A protein surface rich in charged and polar side chains is hard to grip. Water already suits those groups, so a binder has to offer something in return for displacing it. The site considered here, on guanylate kinase from Chlorobaculum tepidum, poses this problem with a mixture of acidic, basic and aromatic residues.

The target sequence is: MSAEQVLDQGRLIVFSAPSGTGKSTVAKLVMERLGSLEFSVSATTRQMRAGERDGVDYHFLSREEFEKKIAENGFIEHEFFFGNFYGTLLDKTIDAIKAGHNLLFDLDVKGALNLKRIFGDQALLVFLKPPSMEELARRLQARDSESAEALKSRLERAEMELSHAGEFDFVVVNDDLGRTVDAVATRIAEFLPQP

The starting design, a helical minibinder of 93 residues, is: MLSPEELRKRRRAARLGIKELRELMKERGVDDKRADEIARELAEIAAEKIEGSTPKEIASALKRALEEFGLDSRPARAFADSWLDLFNRRLAQ

Folding the sequences together gives this model.
């Protein structure tokens, strides 16, 4: 692919953060501020519900179609929950960026790093950190402490995810929501192609 | 504006949907005590929003609450989608 073709294509933005860091709120506010990002549309094997549209809410596939695409390495990532597959289609992602669409992904660390490996400089990986592990622990305990074991498991998962922050393109501490949104939106705007 | 009968039907549908979601969480390996705690908190969130929010808005709030309990975004969305489906099916009955 020529350098000129890459410059004309859309971009991929991936958010990752330990659970409890406020990732969904930051992503929503950034999208509202920039106006030029679209959430990626996942594929699923669950049946389409009333009021949903194929290609808008999900790419609805049969189990056979989904499993065939798994075997063909047709997914950037996929998971299995509640008797259904969910995933990010490689071909739909390529088609969208070739059409000039800028896509936002909300992926775990493994999915984000895999996307970066595939798409290279067309992807911007954003990692949101809590202000400290002590602050994250307080947030995770805020509702009701279940057990030391449950909290330990959640904190171990967060620490594992934080250990990968250095592999991300932009790392920001989410201490003040307004400042976080400003910083992230500015960095994404610098990354996106000119209108 | 919901009539008292419509509001009672929505509250029942929301409660039963969360009860079913609790059992689904247990089937998927969530510790029983944790599933009960999560379900209690989700029920309070749904009750707060049942009069002034659409079912989709309630499901979005449930997704965010599940993320605060430490679920990754993909599983949290899947649970919230399951609740929304159960809620709507209960309302249709």
């Amino acid at each position: 692919m020529s350098a000129e073709q890459v410059l004309d294509q859309g971009r991929l933005i991936v958010f990752s953060a330990p659970s409890g860091t406020g990732k969904s709120t930051v992503a929503k506010l950034v999208m509202e501020r920039l106006g030029s990002l679209e959430f990626s549309v996942s594929a699923t094997t669950r049946q389409m519900r009333a009021g949903e549209r194929d290609g808008v809410d999900y790419h609805f596939l049969s189990r056979e179609e989904f499993e065939k695409k798994i075997a063909e390495n047709g997914f950037i990532e996929h998971e299995f929950f509640f008797g259904n597959f969910y995933g990010t289609l490689l071909d739909k992602t390529i088609d969208a960026i070739k059409a000039g669409h800028n896509l936002l992904f909300d992926l775990d660390v493994k999915g984000a790093l895999n996307l970066k490996r595939i798409f290279g400089d067309q992807a911007l990986l954003v990692f949101l950190k809590p202000p400290s592990m002590e602050e994250l622990a307080r947030r995770l305990q805020a509702r009701d402490s279940e057990s030391a074991e449950a909290l330990k498991s959640r904190l171990e998962r967060a620490e594992m995810e934080l250990s990968h922050a250095g592999e991300f393109d932009f790392v920001v501490v989410n201490d003040d929501l307004g400042r976080t949104v400003d910083a992230v939106a500015t960095r994404i705007a610098e990354f996106l192609p000119q209108p | 504006m919901l009539s008292p009968e419509e509001l009672r039907k929505r509250r029942r549908a929301a409660r039963l949907g969360i009860k079913e979601l609790r059992e689904l969480m247990k089937e998927r390996g969530v510790d029983d005590k944790r599933a009960d705690e999560i379900a209690r908190e989700l029920a309070e969130i749904a009750a707060e929003k049942i009069e002034g929010s659409t079912p989709k808005e309630i499901a979005s709030a449930l997704k965010r609450a599940l993320e605060e309990f430490g679920l990754d975004s993909r599983p949290a969305r899947a649970f919230a989608d399951s609740w929304l489906d159960l809620f709507n099916r209960r309302l249709a009955q």

Every structure and outcome below is computed, and none is measured. Each variant changes the binder and is compared with its parent sequence, the best design up to that point.

## Positions 41 and 67

Binder Glu41 lies in helix 2 and Glu67 in helix 3. The starting design cannot be placed reliably on the target, so neither has identifiable partners. How does Glu41→Tyr + Glu67→Ser stack up against the parent sequence?

Result: Behind it in predicted binding. The variant also lacks a dependable placement, leaving no contacts to explain the decline. Both changes are dropped.

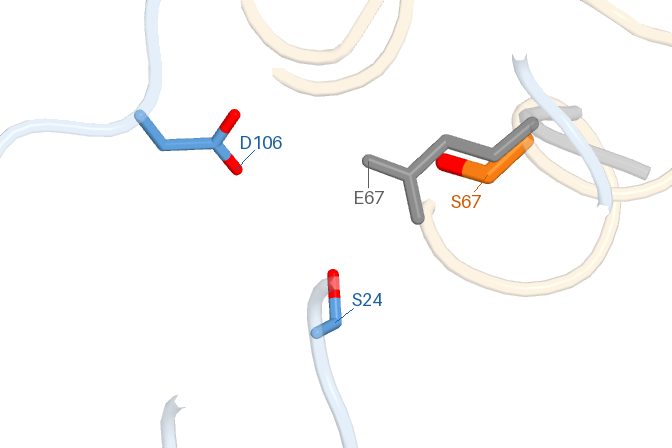
Glu67→Ser is shown with the old side chain in gray, the new one in orange, and target Ser24 and Asp106 in blue. The close-ups each come from a single predicted structure, whose polar contacts are dashed; the text follows the consensus of the predictions, so the two can differ.

## Position 31

Binder Asp31 sits in the loop between helices 1 and 2, its partners likewise undefined. What happens to binding with Asp31→Ala?

Result: Predicted binding increases greatly. The binder now takes a defined position, with the Ala31 backbone hydrogen-bonded to the backbone of target Leu140. That bond needs no particular side chain, so the benefit may be indirect: removing the carboxylate could reshape the loop or ease its approach to the target. This variant becomes the parent sequence.

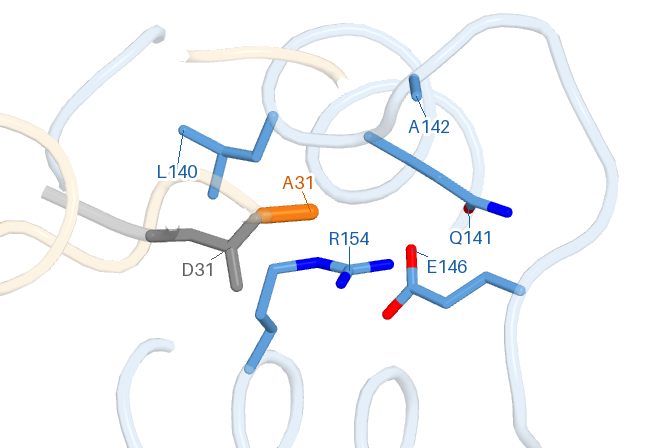
Asp31→Ala is shown with target Leu140, Gln141, Ala142, Glu146 and Arg154, the old binder superimposed on the new pose.

## Positions 79 and 82

In binder helix 4, Phe79 and Ser82 both rest against target Phe82. Is Phe79→Tyr + Ser82→Asp an upgrade?

Result: Yes, a large predicted upgrade. Binder Tyr79 still meets target Phe82, while binder Asp82 forms a salt bridge with target Arg49. The whole binder shifts: its Arg28 reaches target Phe82 as its Leu21 and Leu24 leave, its Arg34 engages target Ser145, and its Asp72 loses a salt bridge to target Lys23. The new charge pair is a plausible contributor, but neither change is tested alone. Both are carried forward.

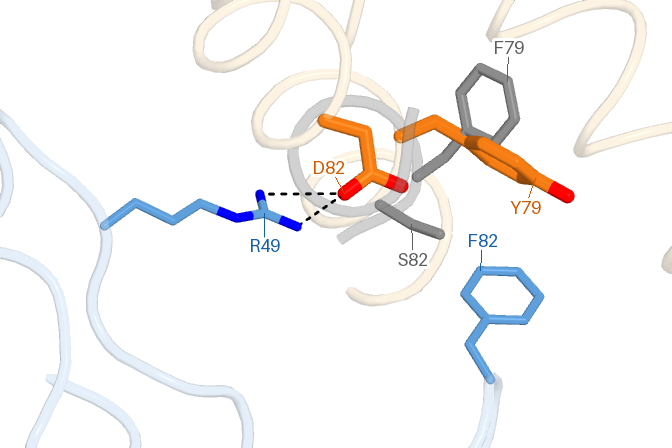
Phe79→Tyr + Ser82→Asp is shown with target Arg49 and Phe82.

## Positions 37 and 91

Binder Glu37, in helix 2, lies against target Arg143 and Ser145, hydrogen-bonding to the serine's side chain and backbone. Binder Leu91, in helix 4, has no consistent target partner. How would you describe the impact of Glu37→Lys + Leu91→Ala?

Result: Most likely negligible, going by the prediction. Lys37 instead hydrogen-bonds to the backbone of target Ala142. Nearby, binder Arg34 leaves target Ser145 and Glu146 for Asp144, while binder Ala31 and Lys33 settle against Glu146. These exchanges may roughly cancel. The parent sequence stays.

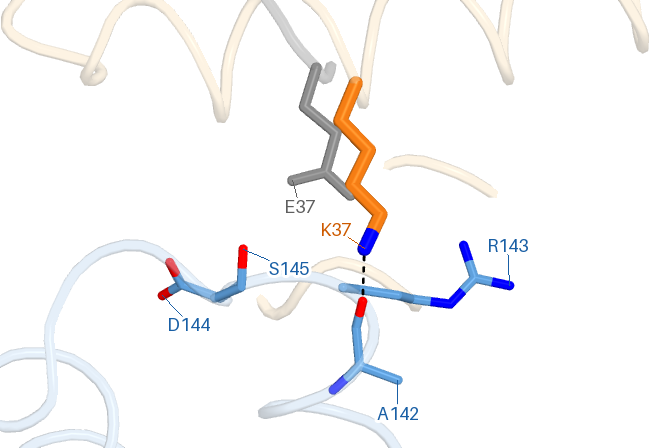
Glu37→Lys is shown with target Ala142, Arg143, Asp144 and Ser145.

## Positions 37 and 63

Binder Glu37 again starts against target Arg143 and Ser145, and binder Lys63, in helix 3, hydrogen-bonds to target Ser24. Where does Glu37→Tyr + Lys63→Asn stand relative to the parent sequence?

Result: Roughly level in modelled binding. Tyr37 keeps only the packing against target Arg143, and Asn63 finds no lasting partner. Binder Ala31 picks up target Glu146, while binder Arg34 trades target Ser145 and Glu146 for the backbone of Arg143. This region seems able to rearrange at little cost. Neither change is kept.

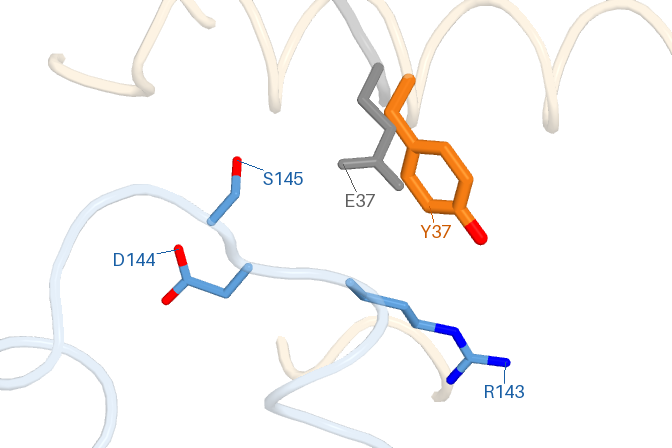
Glu37→Tyr is shown with target Arg143, Asp144 and Ser145.

## Positions 74 and 75

Binder Arg74, early in helix 4, forms salt bridges with target Glu77 and Glu79, hydrogen-bonds to Ser42 and Thr88, and fits against Glu79, Phe81, Tyr86 and Gly87. Binder Pro75 lies against target Phe81 and Phe82. What does Arg74→Ser + Pro75→Ile do to binding?

Result: Predicted binding decreases sharply, and the binder no longer has a reliable placement. Serine has neither the reach nor the charge to serve the target's glutamates, which is a likely cause, although replacing the proline could also contribute. The parent sequence is retained.

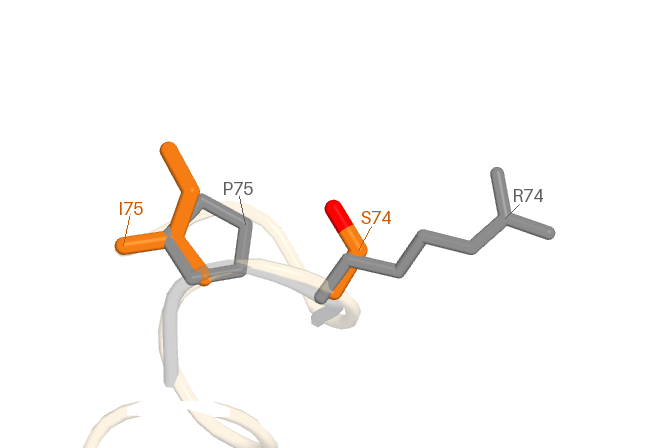
Arg74→Ser + Pro75→Ile is shown with the old binder superimposed on the new pose and no target residue near enough to draw.

## Position 81

Binder Asp81, in helix 4, makes a salt bridge with target Arg46 and hydrogen-bonds to target Tyr58 and, through its own backbone, to target Arg49. It also sits near the like charge of target Glu52. Is Asp81→Tyr an upgrade?

Result: No, a predicted downgrade. Tyr81 keeps the backbone bond, lies against target Glu52, Asp57 and Tyr58, and hydrogen-bonds to Asp57. Contacts along binder helix 2 also rearrange. The added packing and the relief of repulsion apparently fail to repay the lost salt bridge to Arg46. Asp81 stays.

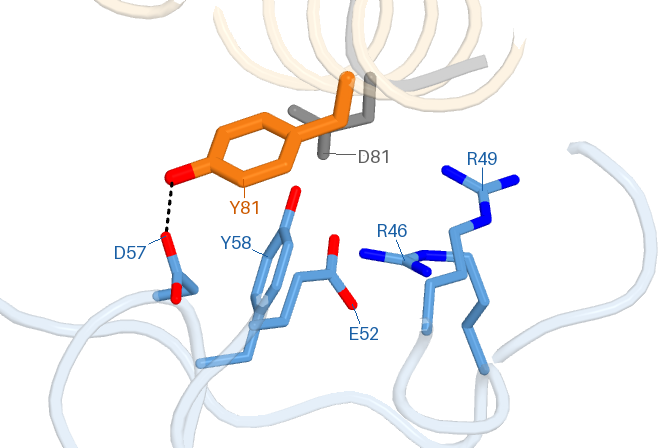
Asp81→Tyr is shown with target Arg46, Arg49, Glu52, Asp57 and Tyr58.

## Positions 74 and 81

On binder helix 4, Arg74 pairs with target Glu77 and Glu79, and Asp81 with target Arg46. What impact would you expect from Arg74→Ile + Asp81→Met?

Result: Most likely a strongly negative one on predicted binding. No trustworthy arrangement of the complex remains, plausibly because nonpolar side chains cannot satisfy those target charges. Both variants lacking Arg74 lose their placement, which suggests that it is an anchor, though each carries a second change. These changes are discarded.

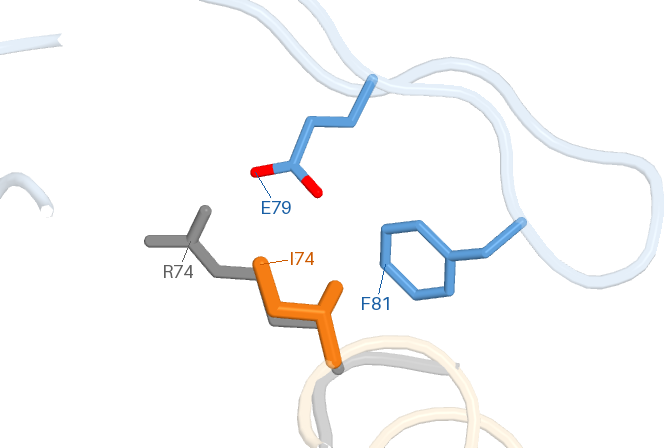
Arg74→Ile is shown with target Glu79 and Phe81, the old binder superimposed on the new pose.

## Positions 68 and 69

At the end of binder helix 3, Glu68 forms a salt bridge with target Arg143, and Phe69 leans on the same arginine. How does Glu68→Asp + Phe69→Tyr compare with the parent sequence?

Result: About level in computed binding. Asp68 preserves the salt bridge, and Tyr69 preserves the packing while its backbone bonds to target Arg154. The nearby binder backbone gains hydrogen bonds to target Ser19 and Gly20, but binder Glu37 loses contacts with target Arg143 and Ser145. Keeping an acid and an aromatic ring probably conserves what matters here. The parent sequence is unchanged.

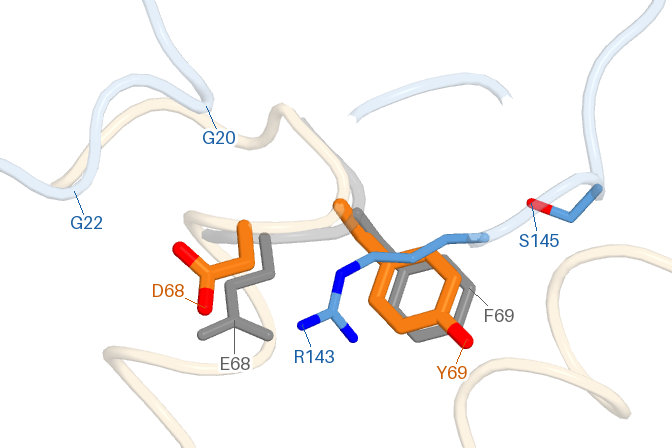
Glu68→Asp + Phe69→Tyr is shown with target Gly20, Gly22, Arg143 and Ser145.

## Positions 64 and 71

Binder Arg64, in helix 3, lies along target Ser24, Thr25 and Lys28. Binder Leu71, in the following loop, just brushes target Ser19 and Arg154. What happens to binding with Arg64→Ile + Leu71→Phe?

Result: Binding is predicted to increase. The contacts do not explain why: Ile64 only grazes target Ser24 and Thr25, Phe71 scarcely reaches target Ser19, and binder Arg34 loses its hydrogen bond to target Ser145. Removing a positive charge beside target Lys28 might help, as might better packing within the binder. Both changes enter the parent sequence.

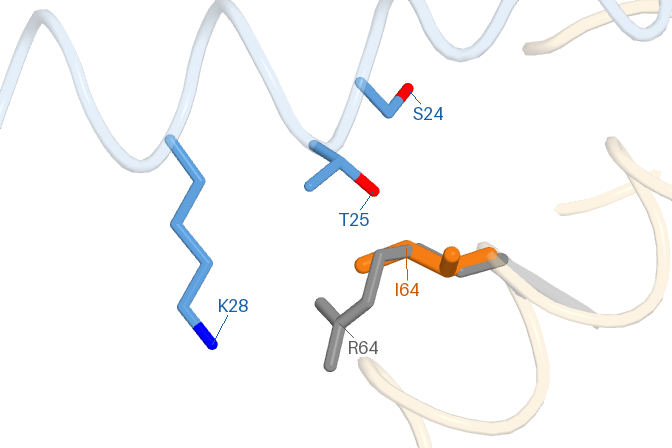
Arg64→Ile is shown with target Ser24, Thr25 and Lys28.

## Positions 71 and 75

The binder's loop residue Phe71 makes glancing contact with target Ser19, and its Pro75 rests on target Phe81 and Phe82. Is Phe71→Asn + Pro75→Met an upgrade?

Result: No, the prediction is more of a sidegrade. Asn71 remains peripheral, and Met75 covers the same aromatic rings. Binder Glu41 gains packing against target Arg143, while binder Asp72 loses target Ser19 and Arg157, and binder Arg74 loses its bond to target Thr88. Proline therefore seems replaceable, at least by a flexible nonpolar residue in this pairing. Neither change is adopted.

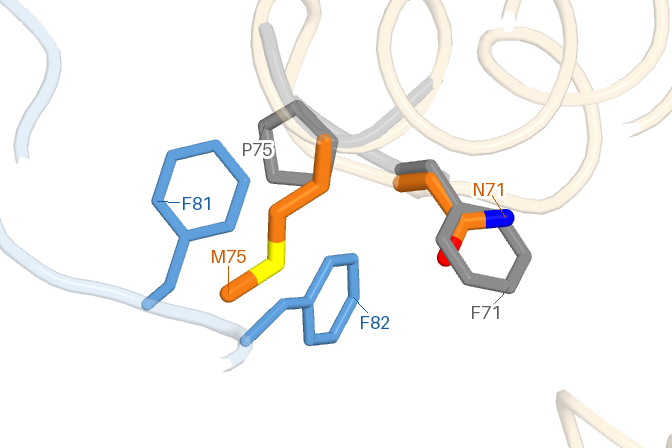
Phe71→Asn + Pro75→Met is shown with target Phe81 and Phe82.

## Positions 34 and 69

Binder Arg34, in helix 2, pairs with target Glu146 but sits close to the positive target Arg154. Binder Phe69 rests against target Arg143. How would you describe the impact of Arg34→Glu + Phe69→Tyr?

Result: The predicted impact is most likely negligible. Glu34 pairs with target Arg154 and touches Ser145, but now faces the like charge of Glu146. Tyr69 keeps its packing and again bonds to Arg154 through its backbone. With opposite target charges nearby, reversing position 34 seems to exchange one compromise for another. The parent sequence stands.

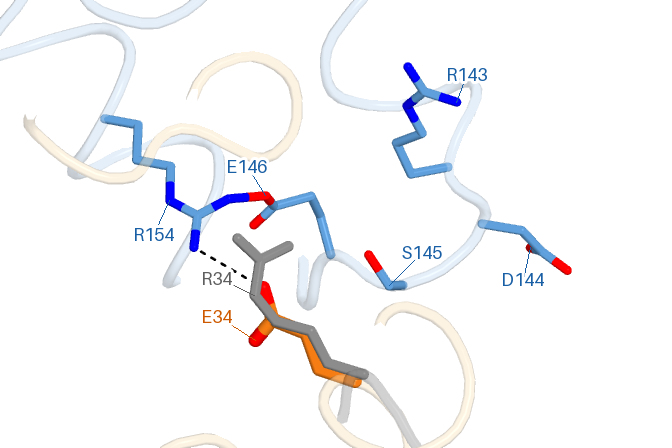
Arg34→Glu is shown with target Arg143, Asp144, Ser145, Glu146 and Arg154.

## Position 85

Binder Asp85, in helix 4, lies against target Arg49 and forms a salt bridge with it. How does Asp85→Gln stack up against the parent sequence?

Result: Roughly level in predicted binding. Gln85 stays against Arg49 and hydrogen-bonds to it, and binder Lys56 gains a bond to the backbone of target Gly51. A neutral polar group may suffice because binder Asp82 already offers that arginine a negative charge. The change is not carried forward.

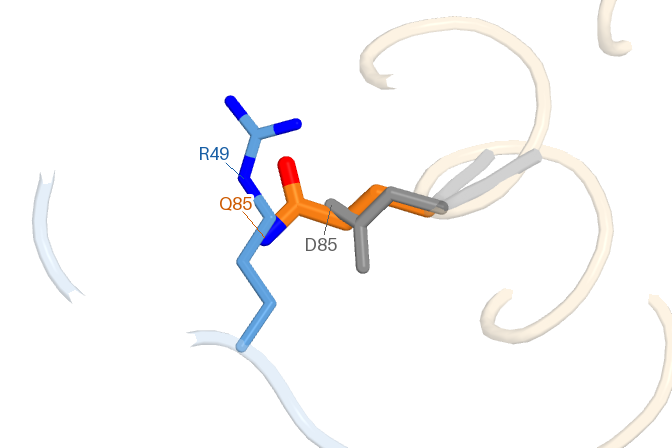
Asp85→Gln is shown with target Arg49.

## Positions 77 and 79

In helix 4, binder Arg77 lies against target Tyr58 and hydrogen-bonds to it and to the backbone of target Asp57. Binder Tyr79 meets target Phe82. What happens to binding with Arg77→Tyr + Tyr79→Leu?

Result: Modelled binding decreases. Both new side chains retain their packing partners, but the hydrogen bonds from position 77 vanish, as does the one from binder Asp81 to target Tyr58. New links from Asp81 to target Arg49 and from binder Arg34 to target Ser145 apparently do not compensate. The lost bonds, the lost ring at position 79, or both could be responsible. The parent sequence is kept.

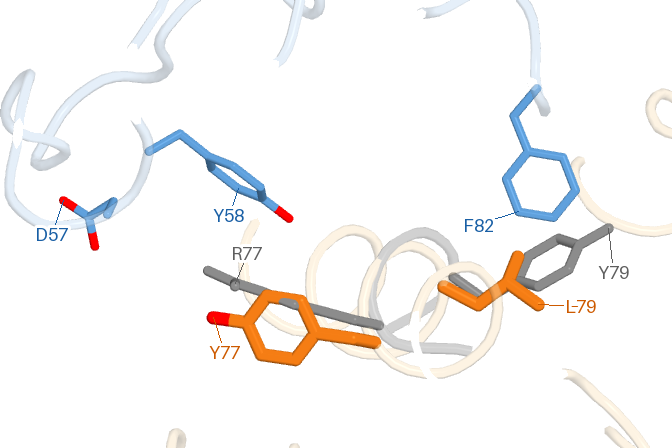
Arg77→Tyr + Tyr79→Leu is shown with target Asp57, Tyr58 and Phe82.

## What the target asks of a binder

The best design carries Asp31→Ala + Arg64→Ile + Leu71→Phe + Phe79→Tyr + Ser82→Asp. Its predicted binding is far better than that of the starting design, and its interface is modelled with confidence.

Its sequence is: MLSPEELRKRRRAARLGIKELRELMKERGVADKRADEIARELAEIAAEKIEGSTPKEIASALKIALEEFGFDSRPARAYADDWLDLFNRRLAQ

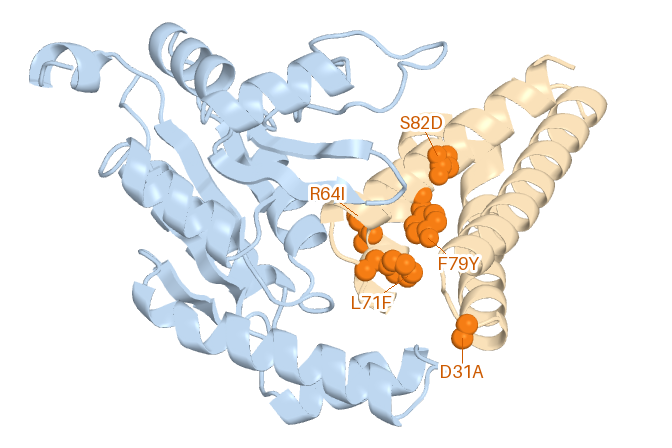
The final complex is shown with the target in pale blue, the binder in pale orange, and side chains that differ from the start as orange spheres.

The predictions favor a binder whose helix 4 matches the target's charges. That means a long, positive side chain at binder position 74 for target Glu77 and Glu79, an acid at 81 for target Arg46, and probably an acid at 82 for target Arg49. They also favor keeping binder Arg77 as a hydrogen-bond donor to target Asp57 and Tyr58. Nonpolar residues at binder positions 75 and 78 cover target Phe81 and Phe82, and an aromatic ring at 79 joins them against the latter.

Elsewhere on the binder, the predictions prefer alanine to aspartate at 31, and Ile64 with Phe71 to the original pair, although the contacts explain these gains poorly. An acid at 68 and an aromatic ring at 69 suit target Arg143, while binder positions 34, 37, 63, 85 and 91 appear tolerant of the changes tried.

Above all, the predictions argue against replacing the charged residues at binder positions 74, 77 and 81 with uncharged ones. Only position 81 is tested alone, and there extra packing appears to be a poor substitute for a well-placed charge.